Editing a minibinder against an XRE-family helix-turn-helix domain

The target is the XRE-family HTH domain of a DNA-binding transcriptional regulator from Pseudomonadota.

Target sequence: MQGVADKAFGEVLRELRLEKGLSQEQLALDADLQRNYVSLLERGLNSATLKTVFKIAPVLGIKASAMLQLVEEKAGKSSRGPAKRPRRVTRKPSTAKA

Starting binder sequence: MSEEEIEELLAIYAQKMGEELKEIYGKSGEAMIPKLSGKGARKMWRAFLKYLEEAEEEFEAKKAKRKKKKQ

A model of the two together, with the target as the first chain:
């Protein structure tokens, strides 16, 4: 597994990039990175260094700490939407027959 | 941000986080984003963010002082 932080970082990066209306190529150019590297980061297939975050955050108009706080929050989101489930077919109708 | 500013911010960050992050990264000076897997991952991230925010504040304060001295 690539790690929850890598996936969350990629999701936050993509969201912030799209909010700014930037393509991956434009973000990479503005941050002095390779476009393919930005693509890997957004897909959670590579781990960003703090240096990379310091290059990216100003382009996105956000402090590095604030960006990474969003990453932590997104990684914790697995607890935010309780789909439902509990109806594990226990004793369902089995005795209702009588 | 210039390359020199990035290196300065990284150095400030490394100073503030060296003790705490050595348990997480095991590396001197290489600044990586913490993984969220493992024991107390949320607490580790909050410590990481605290030190990063402090480093950003110190960096900006130093940068502001340099601009005033040049005036």
């Amino acid at each position: 597994m690539q790690g929850v932080a890598d996936k969350a970082f990629g999701e936050v990066l993509r969201e912030l990039r799209l909010e700014k209306g930037l393509s991956q190529e434009q973000l990479a150019l503005d941050a002095d990175l390779q476009r393919n590297y930005v693509s890997l980061l957004e897909r959670g297939l590579n781990s960003a260094t703090l240096k990379t975050v310091f290059k990216i955050a100003p382009v996105l108009g956000i402090k590095a700490s604030a960006m990474l706080q969003l990453v932590e929050e997104k990684a914790g989101k697995s607890s935010r939407g309780p789909a439902k489930r509990p109806r594990r077919v226990t004793r369902k109708p089995s005795t209702a027959k009588a | 941000m210039s390359e020199e500013e990035i290196e300065e911010l990284l150095a400030i960050y490394a100073q503030k986080m060296g003790e705490e992050l050595k348990e997480i990264y095991g590396k001197s000076g290489e600044a990586m984003i913490p993984k969220l897997s493992g024991k107390g991952a949320r607490k580790m991230w909050r410590a990481f963010l605290k030190y990063l925010e402090e480093a950003e504040e110190e960096f900006e304060a130093k940068k502001a002082k340099r601009k005033k001295k040049k005036q």

All structures and binding outcomes here come from computational predictions of the complex, not from measurements.

Variant 1 makes the binder edits E3D and E56K. E3, in helix 1, forms a salt bridge with target K51, while E56, in helix 2, hydrogen-bonds to the backbone of target A64 and S65 and to the S65 side chain. The variant scores far below the starting design. It has no reliable bound structure, but a likely cause is that lysine cannot accept hydrogen bonds as glutamate does. The shorter D3 may also contribute.

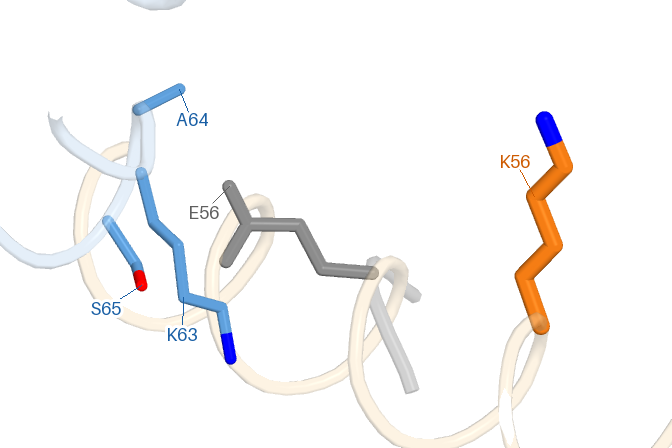
E56K overlaid on the earlier design's pose near target K63, A64 and S65, with the old side chain gray, the new one orange and target residues blue. The close-ups each come from a single predicted structure, whose polar contacts are dashed; a bond that most other predictions lack is treated as absent in the text.

Variant 2 applies I6Q and L52R to the starting design. I6 in helix 1 rests against target K51, F54 and K55, and L52 in helix 2 against target L50, F54, A64 and S65. Predicted binding is far weaker, and the binder cannot be placed with confidence. Both edits put polar groups against target F54, probably spoiling a hydrophobic patch, though their effects cannot be separated.

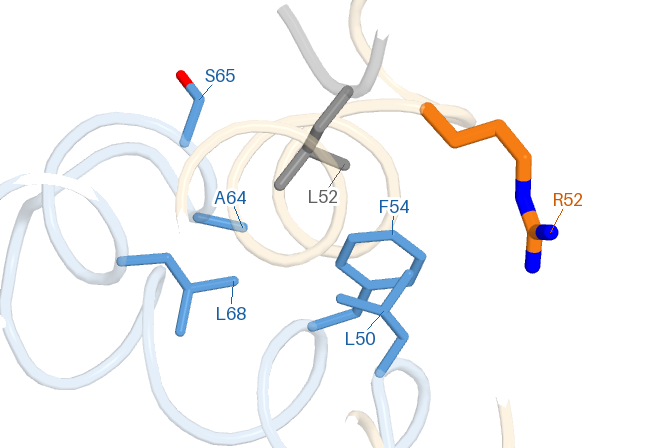
L52R superimposed on the earlier design's pose, with target L50, F54, A64, S65 and L68.

Variant 3 carries A31I in the binder's loop, where A31 touches target L50 and shares a backbone hydrogen bond with it. It scores level with the starting design and is not kept. I31 preserves both interactions. Binder M32 gains contact with target S47, binder I33 a backbone hydrogen bond with target A48, and binder R46 a salt bridge with target E72, yet these bring no evident benefit.

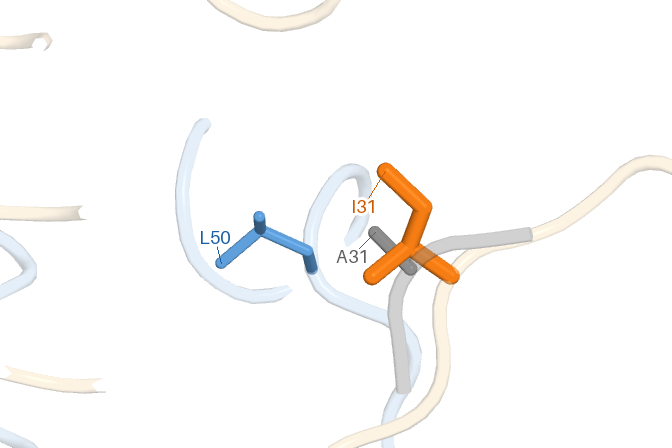
A31I beside target L50.

Variant 4 combines W45Y and E53K in helix 2. W45 lies against target L68 and E72, and E53 only grazes target S65. The pair outperforms the starting design in silico and becomes the best design so far. Y45 keeps the packing and adds a hydrogen bond to the backbone of target L68, while K53 remains peripheral. Binder L36 also reaches target V71, and binder R46 pairs with target E72. The tyrosine's hydrogen bond is a plausible reason, but neither edit is tested alone.

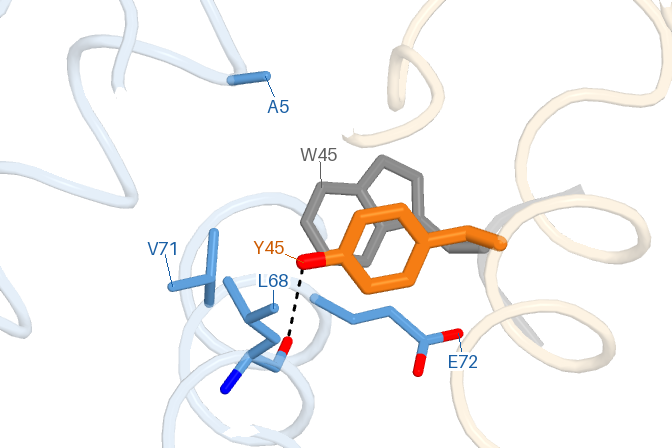
W45Y with target A5, L68, V71 and E72.

Variant 5 makes the edit R46Q, at the helix 2 arginine that now pairs with target E72. Predicted binding is about the same as for the best design so far, and R46 stays. Q46 hardly reaches E72, and binder S37 picks up target M1. The salt bridge appears dispensable, perhaps because binder R42 can pair with the same glutamate.

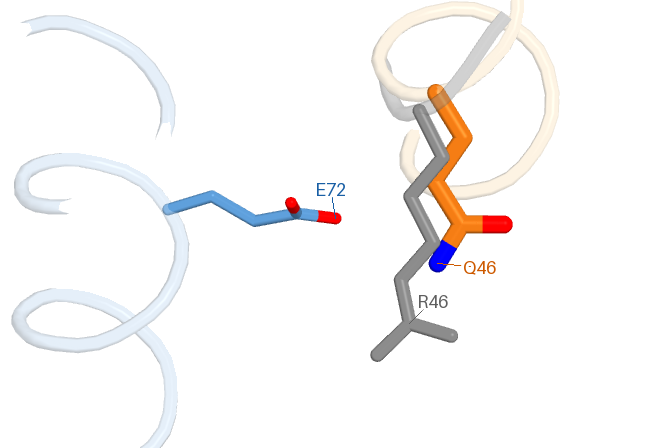
R46Q beside target E72.

Variant 6 introduces L9F and Y45W. L9 in helix 1 touches target F54, and Y45 contacts target L68 and E72, with its hydrogen bond to the L68 backbone. The variant scores below the best design so far and is dropped. Binder F9 still meets target F54, and W45 adds target V71 but lacks the hydrogen bond. Among other shifts, binder I6 loses target K55, and binder I33 loses target T49 and L50. This fits a preference for tyrosine at position 45, although the bulkier F9 could also be responsible.

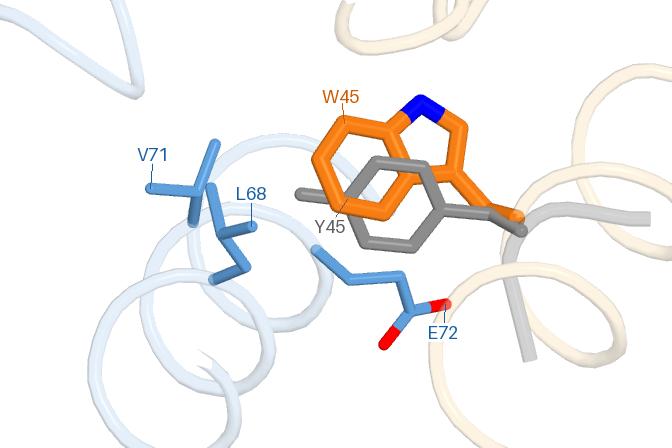
Y45W with target L68, V71 and E72.

Variant 7 pairs K35L with E56H. Loop residue K35 has no consistent partner, whereas E56 lies against target K63 and hydrogen-bonds to target A64 and S65. This variant is predicted to bind far worse and is discarded. No dependable complex emerges. Histidine probably lacks the reach and charge to replace a carboxylate at the start of a target helix, where backbone NH groups are exposed.

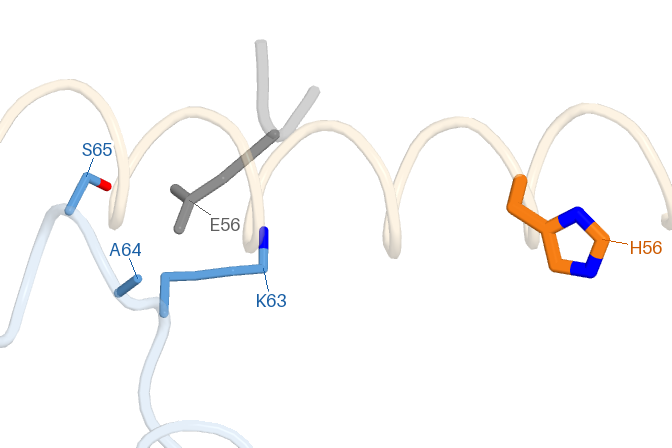
E56H overlaid on the earlier design's pose, near target K63, A64 and S65.

Variant 8 changes only the loop lysine, which makes no lasting target contact, with K35P. It scores above the best design so far, and P35 is carried forward. The proline merely brushes target Q2, so contacts do not explain the gain. Its ring restricts the backbone and may hold the loop in a shape suited to the target.

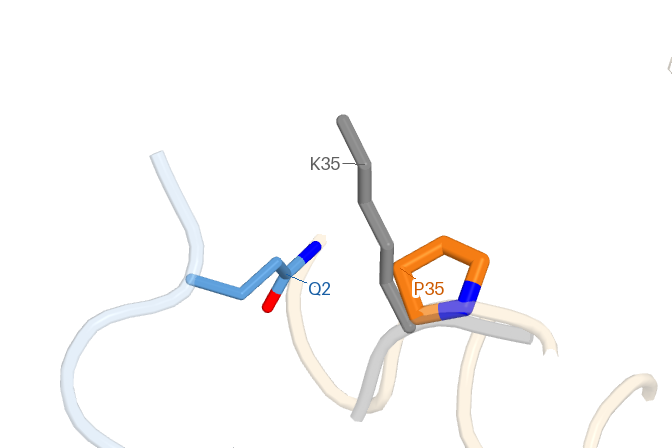
K35P near target Q2.

Variant 9 consists of P35H and E56H. P35 sits at the fringe of target Q2, and E56 holds its hydrogen bonds to target A64 and S65. The variant underperforms by a wide margin in silico and is set aside. Again the binder has no trustworthy placement. Losing the proline may matter, but every variant that replaces E56 has ended this way, which points to the glutamate as an anchor.

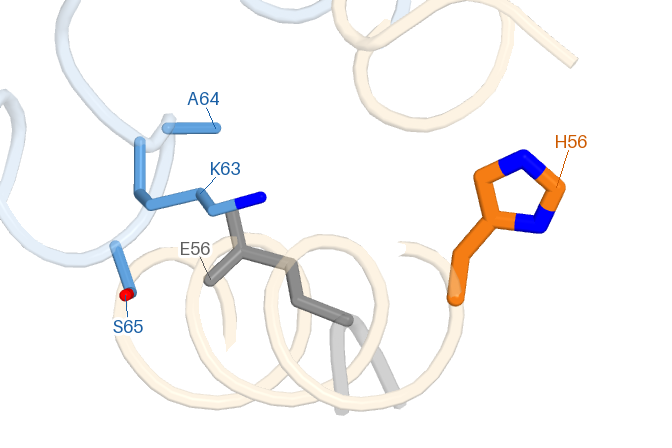
E56H placed on the earlier design's pose, with target K63, A64 and S65.

Variant 10 brings together Y13F and A31I. Y13 in helix 1 touches target L50, and A31 hydrogen-bonds to that residue's backbone. The variant is predicted to bind more tightly, and both edits join the best design so far. F13 and I31 both pack against target L50, and the backbone bond persists. Binder M32 gains target S47 and T49, and binder I33 gains a backbone hydrogen bond with target A48. A more hydrophobic enclosure for L50 may be the reason. A31I alone was neutral earlier, so the gain could come from Y13F, from the pair, or from I31 acting in a loop that now contains proline.

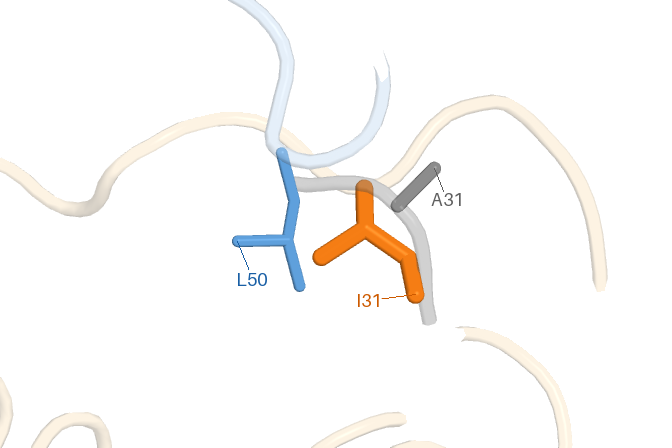
A31I next to target L50.

Variant 11 has M17A in helix 1 and A47K in helix 2, two positions without regular target contact. It outperforms the best design so far in silico, and both edits are kept. Neither new residue engages the target, leaving the result unexplained by contacts. An effect on the binder's own helices or surface charge is possible.

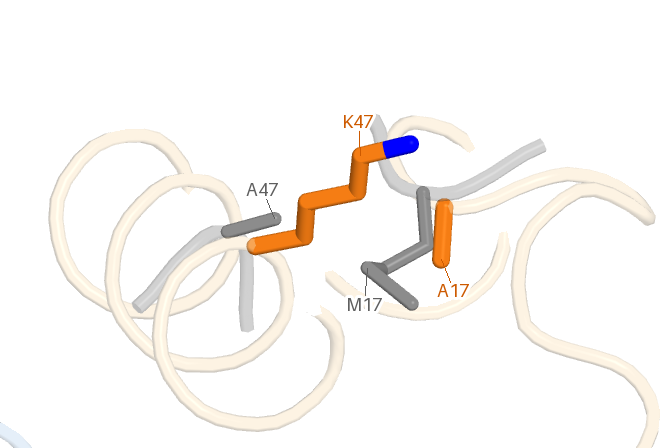
M17A and A47K, with no target residue near enough to show.

Variant 12 makes the edit G38S at a loop glycine with no stable target partner. Predicted binding is essentially unchanged, so G38 remains. The serine finds no partner either, and binder S37 loses its contact with target V4, apparently at little cost.

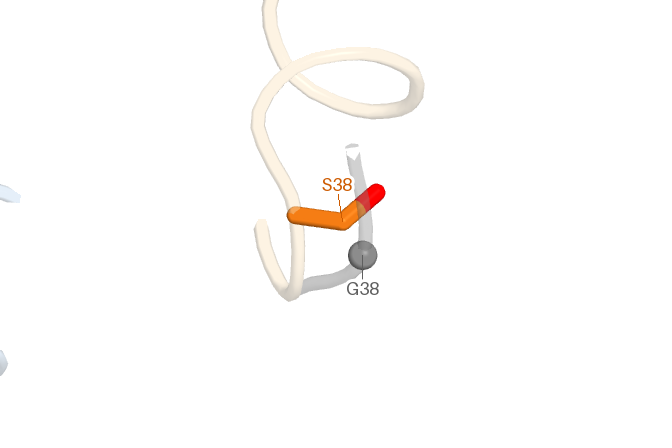
G38S, with no target residue within drawing range.

Variant 13 combines P35V and L52F. P35 lightly touches target M1 and A5, while L52 sits among target L50, F54, A64 and S65. It scores far below the best design so far, and neither edit is kept. V35 skims target A5. F52 retains the leucine's partners and adds target L68, while binder I33 leaves target L50 and meets target F9. The ring may be too bulky for this site, or the loop may suffer without its proline.

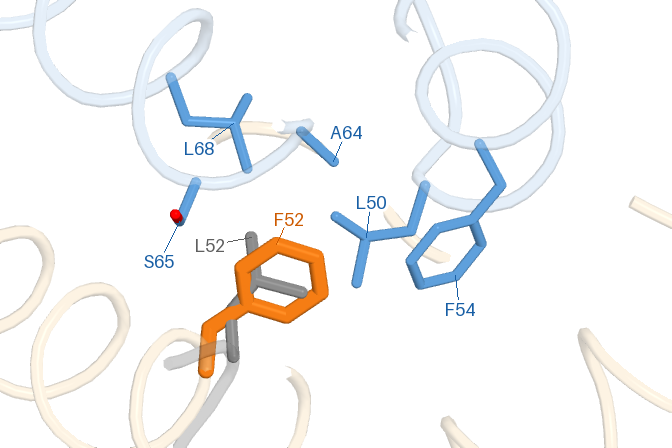
L52F among target L50, F54, A64, S65 and L68.

Variant 14 carries L10W and I31H. L10 in helix 1 contacts target L50, K51 and F54, and I31 holds target L50 through both side chain and backbone. The variant is predicted to bind far more weakly and is dropped. W10 reaches only L50, and H31 comes away from the target. Binder E7 loses a salt bridge with target K51, and binder E30 and M32 lose target T49 and S47, respectively. An oversized tryptophan, a more polar histidine or both probably disrupt the close fit around L50.

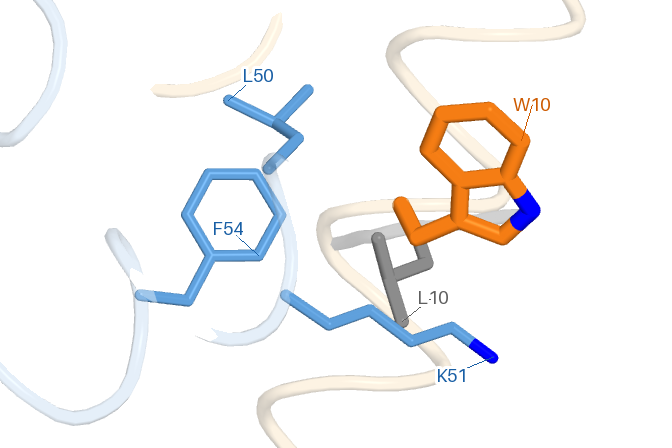
L10W with target L50, K51 and F54.

Variant 15 introduces K68A near the end of helix 2, where the lysine has no persistent target contact. It scores on a par with the best design so far and is not adopted. The alanine also stays clear of the target, consistent with a position outside the interface.

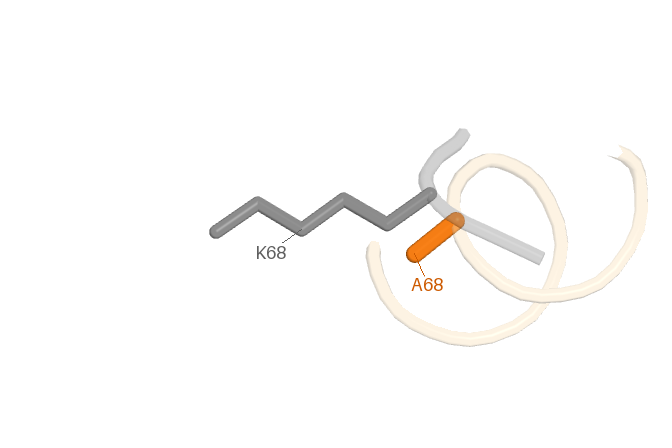
K68A, with no target residue close enough to appear.

Variant 16 makes the edits E7K and I33K. E7 in helix 1 pairs with target K51. Loop residue I33 shares a backbone hydrogen bond with target A48 and nestles among target A48, T49, L50, V53 and L68. The variant underperforms heavily in silico and is discarded. K7 has no steady partner, and K33 trades the whole pocket for a hydrogen bond to target S47. Binder L10 also loses target K51, and a new salt bridge from binder E3 to target K55 does not compensate. The pocket probably disfavors a buried charge, and K7 may repel target K51.

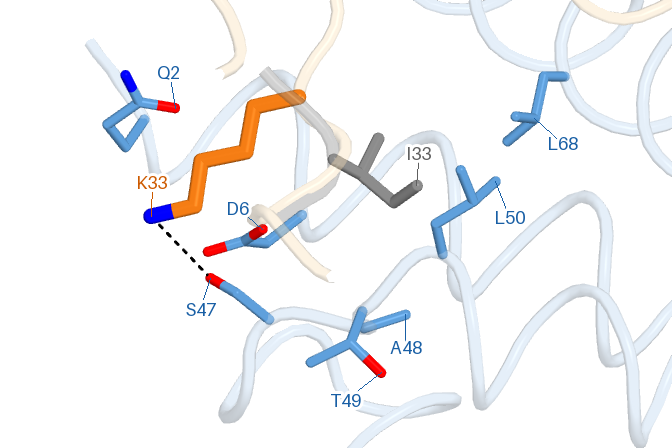
I33K with nearby target residues including S47, A48, T49, L50 and L68.

Variant 17 pairs S37F with Y45L. Loop residue S37 touches target V4, and Y45 lies across target L68 and E72, hydrogen-bonded to the L68 backbone. Predicted binding is far worse, and the edits are not kept. F37 meets target M1 and Q2 instead of V4, L45 retains only target E72, and binder L36 loses that glutamate. Losing the tyrosine's ring and hydrogen bond is a likely cause, though F37 may also displace the loop.

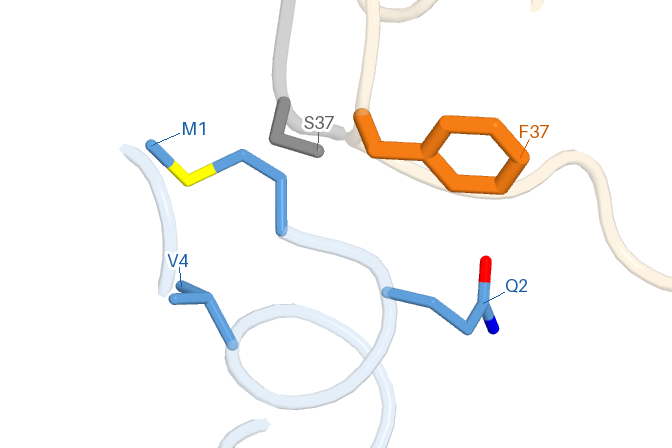
S37F near target M1, Q2 and V4.

The best design overall is variant 11, which carries Y13F, M17A, A31I, K35P, W45Y, A47K and E53K. It is predicted to bind far better than the starting design, with a confidently modelled interface.

Final binder sequence: MSEEEIEELLAIFAQKAGEELKEIYGKSGEIMIPPLSGKGARKMYRKFLKYLKEAEEEFEAKKAKRKKKKQ

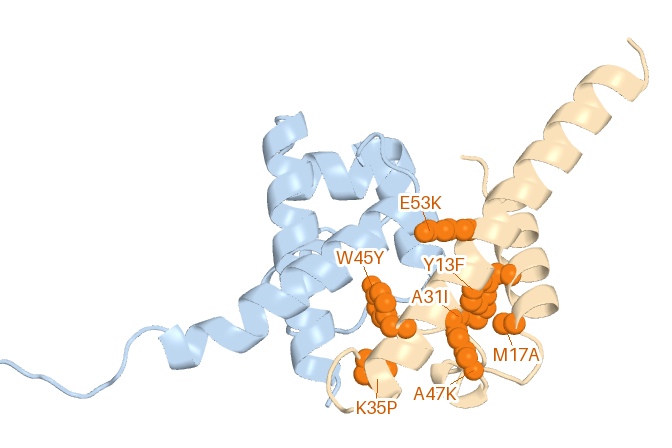
The final complex, with the target pale blue, the binder pale orange and side chains that differ from the start as orange spheres.

Against this target, the predictions favor a close hydrophobic fit around target L50, F54 and L68. Binder I6, L9, L10 and F13 supply it from helix 1, I31 and I33 from the loop, and F48, L49 and L52 from helix 2. Medium-sized aliphatic side chains appear to suit binder positions 6, 10, 33 and 52, although that evidence comes from paired edits.

Around this core, the predictions favor a glutamate at binder position 56 to hydrogen-bond with target A64 and S65, a tyrosine at 45 to reach the target L68 backbone, and acidic residues at 3 and 7 facing target K51. The favored loop has proline at 35 and backbone hydrogen bonds from binder positions 31 and 33 to target L50 and A48. Binder positions 38, 46 and 68 tolerate the edits tried. The predictions argue against replacing binder E56, placing polar or charged groups in the hydrophobic core, or enlarging its leucines to aromatic rings, even where the larger residue touches more of the target.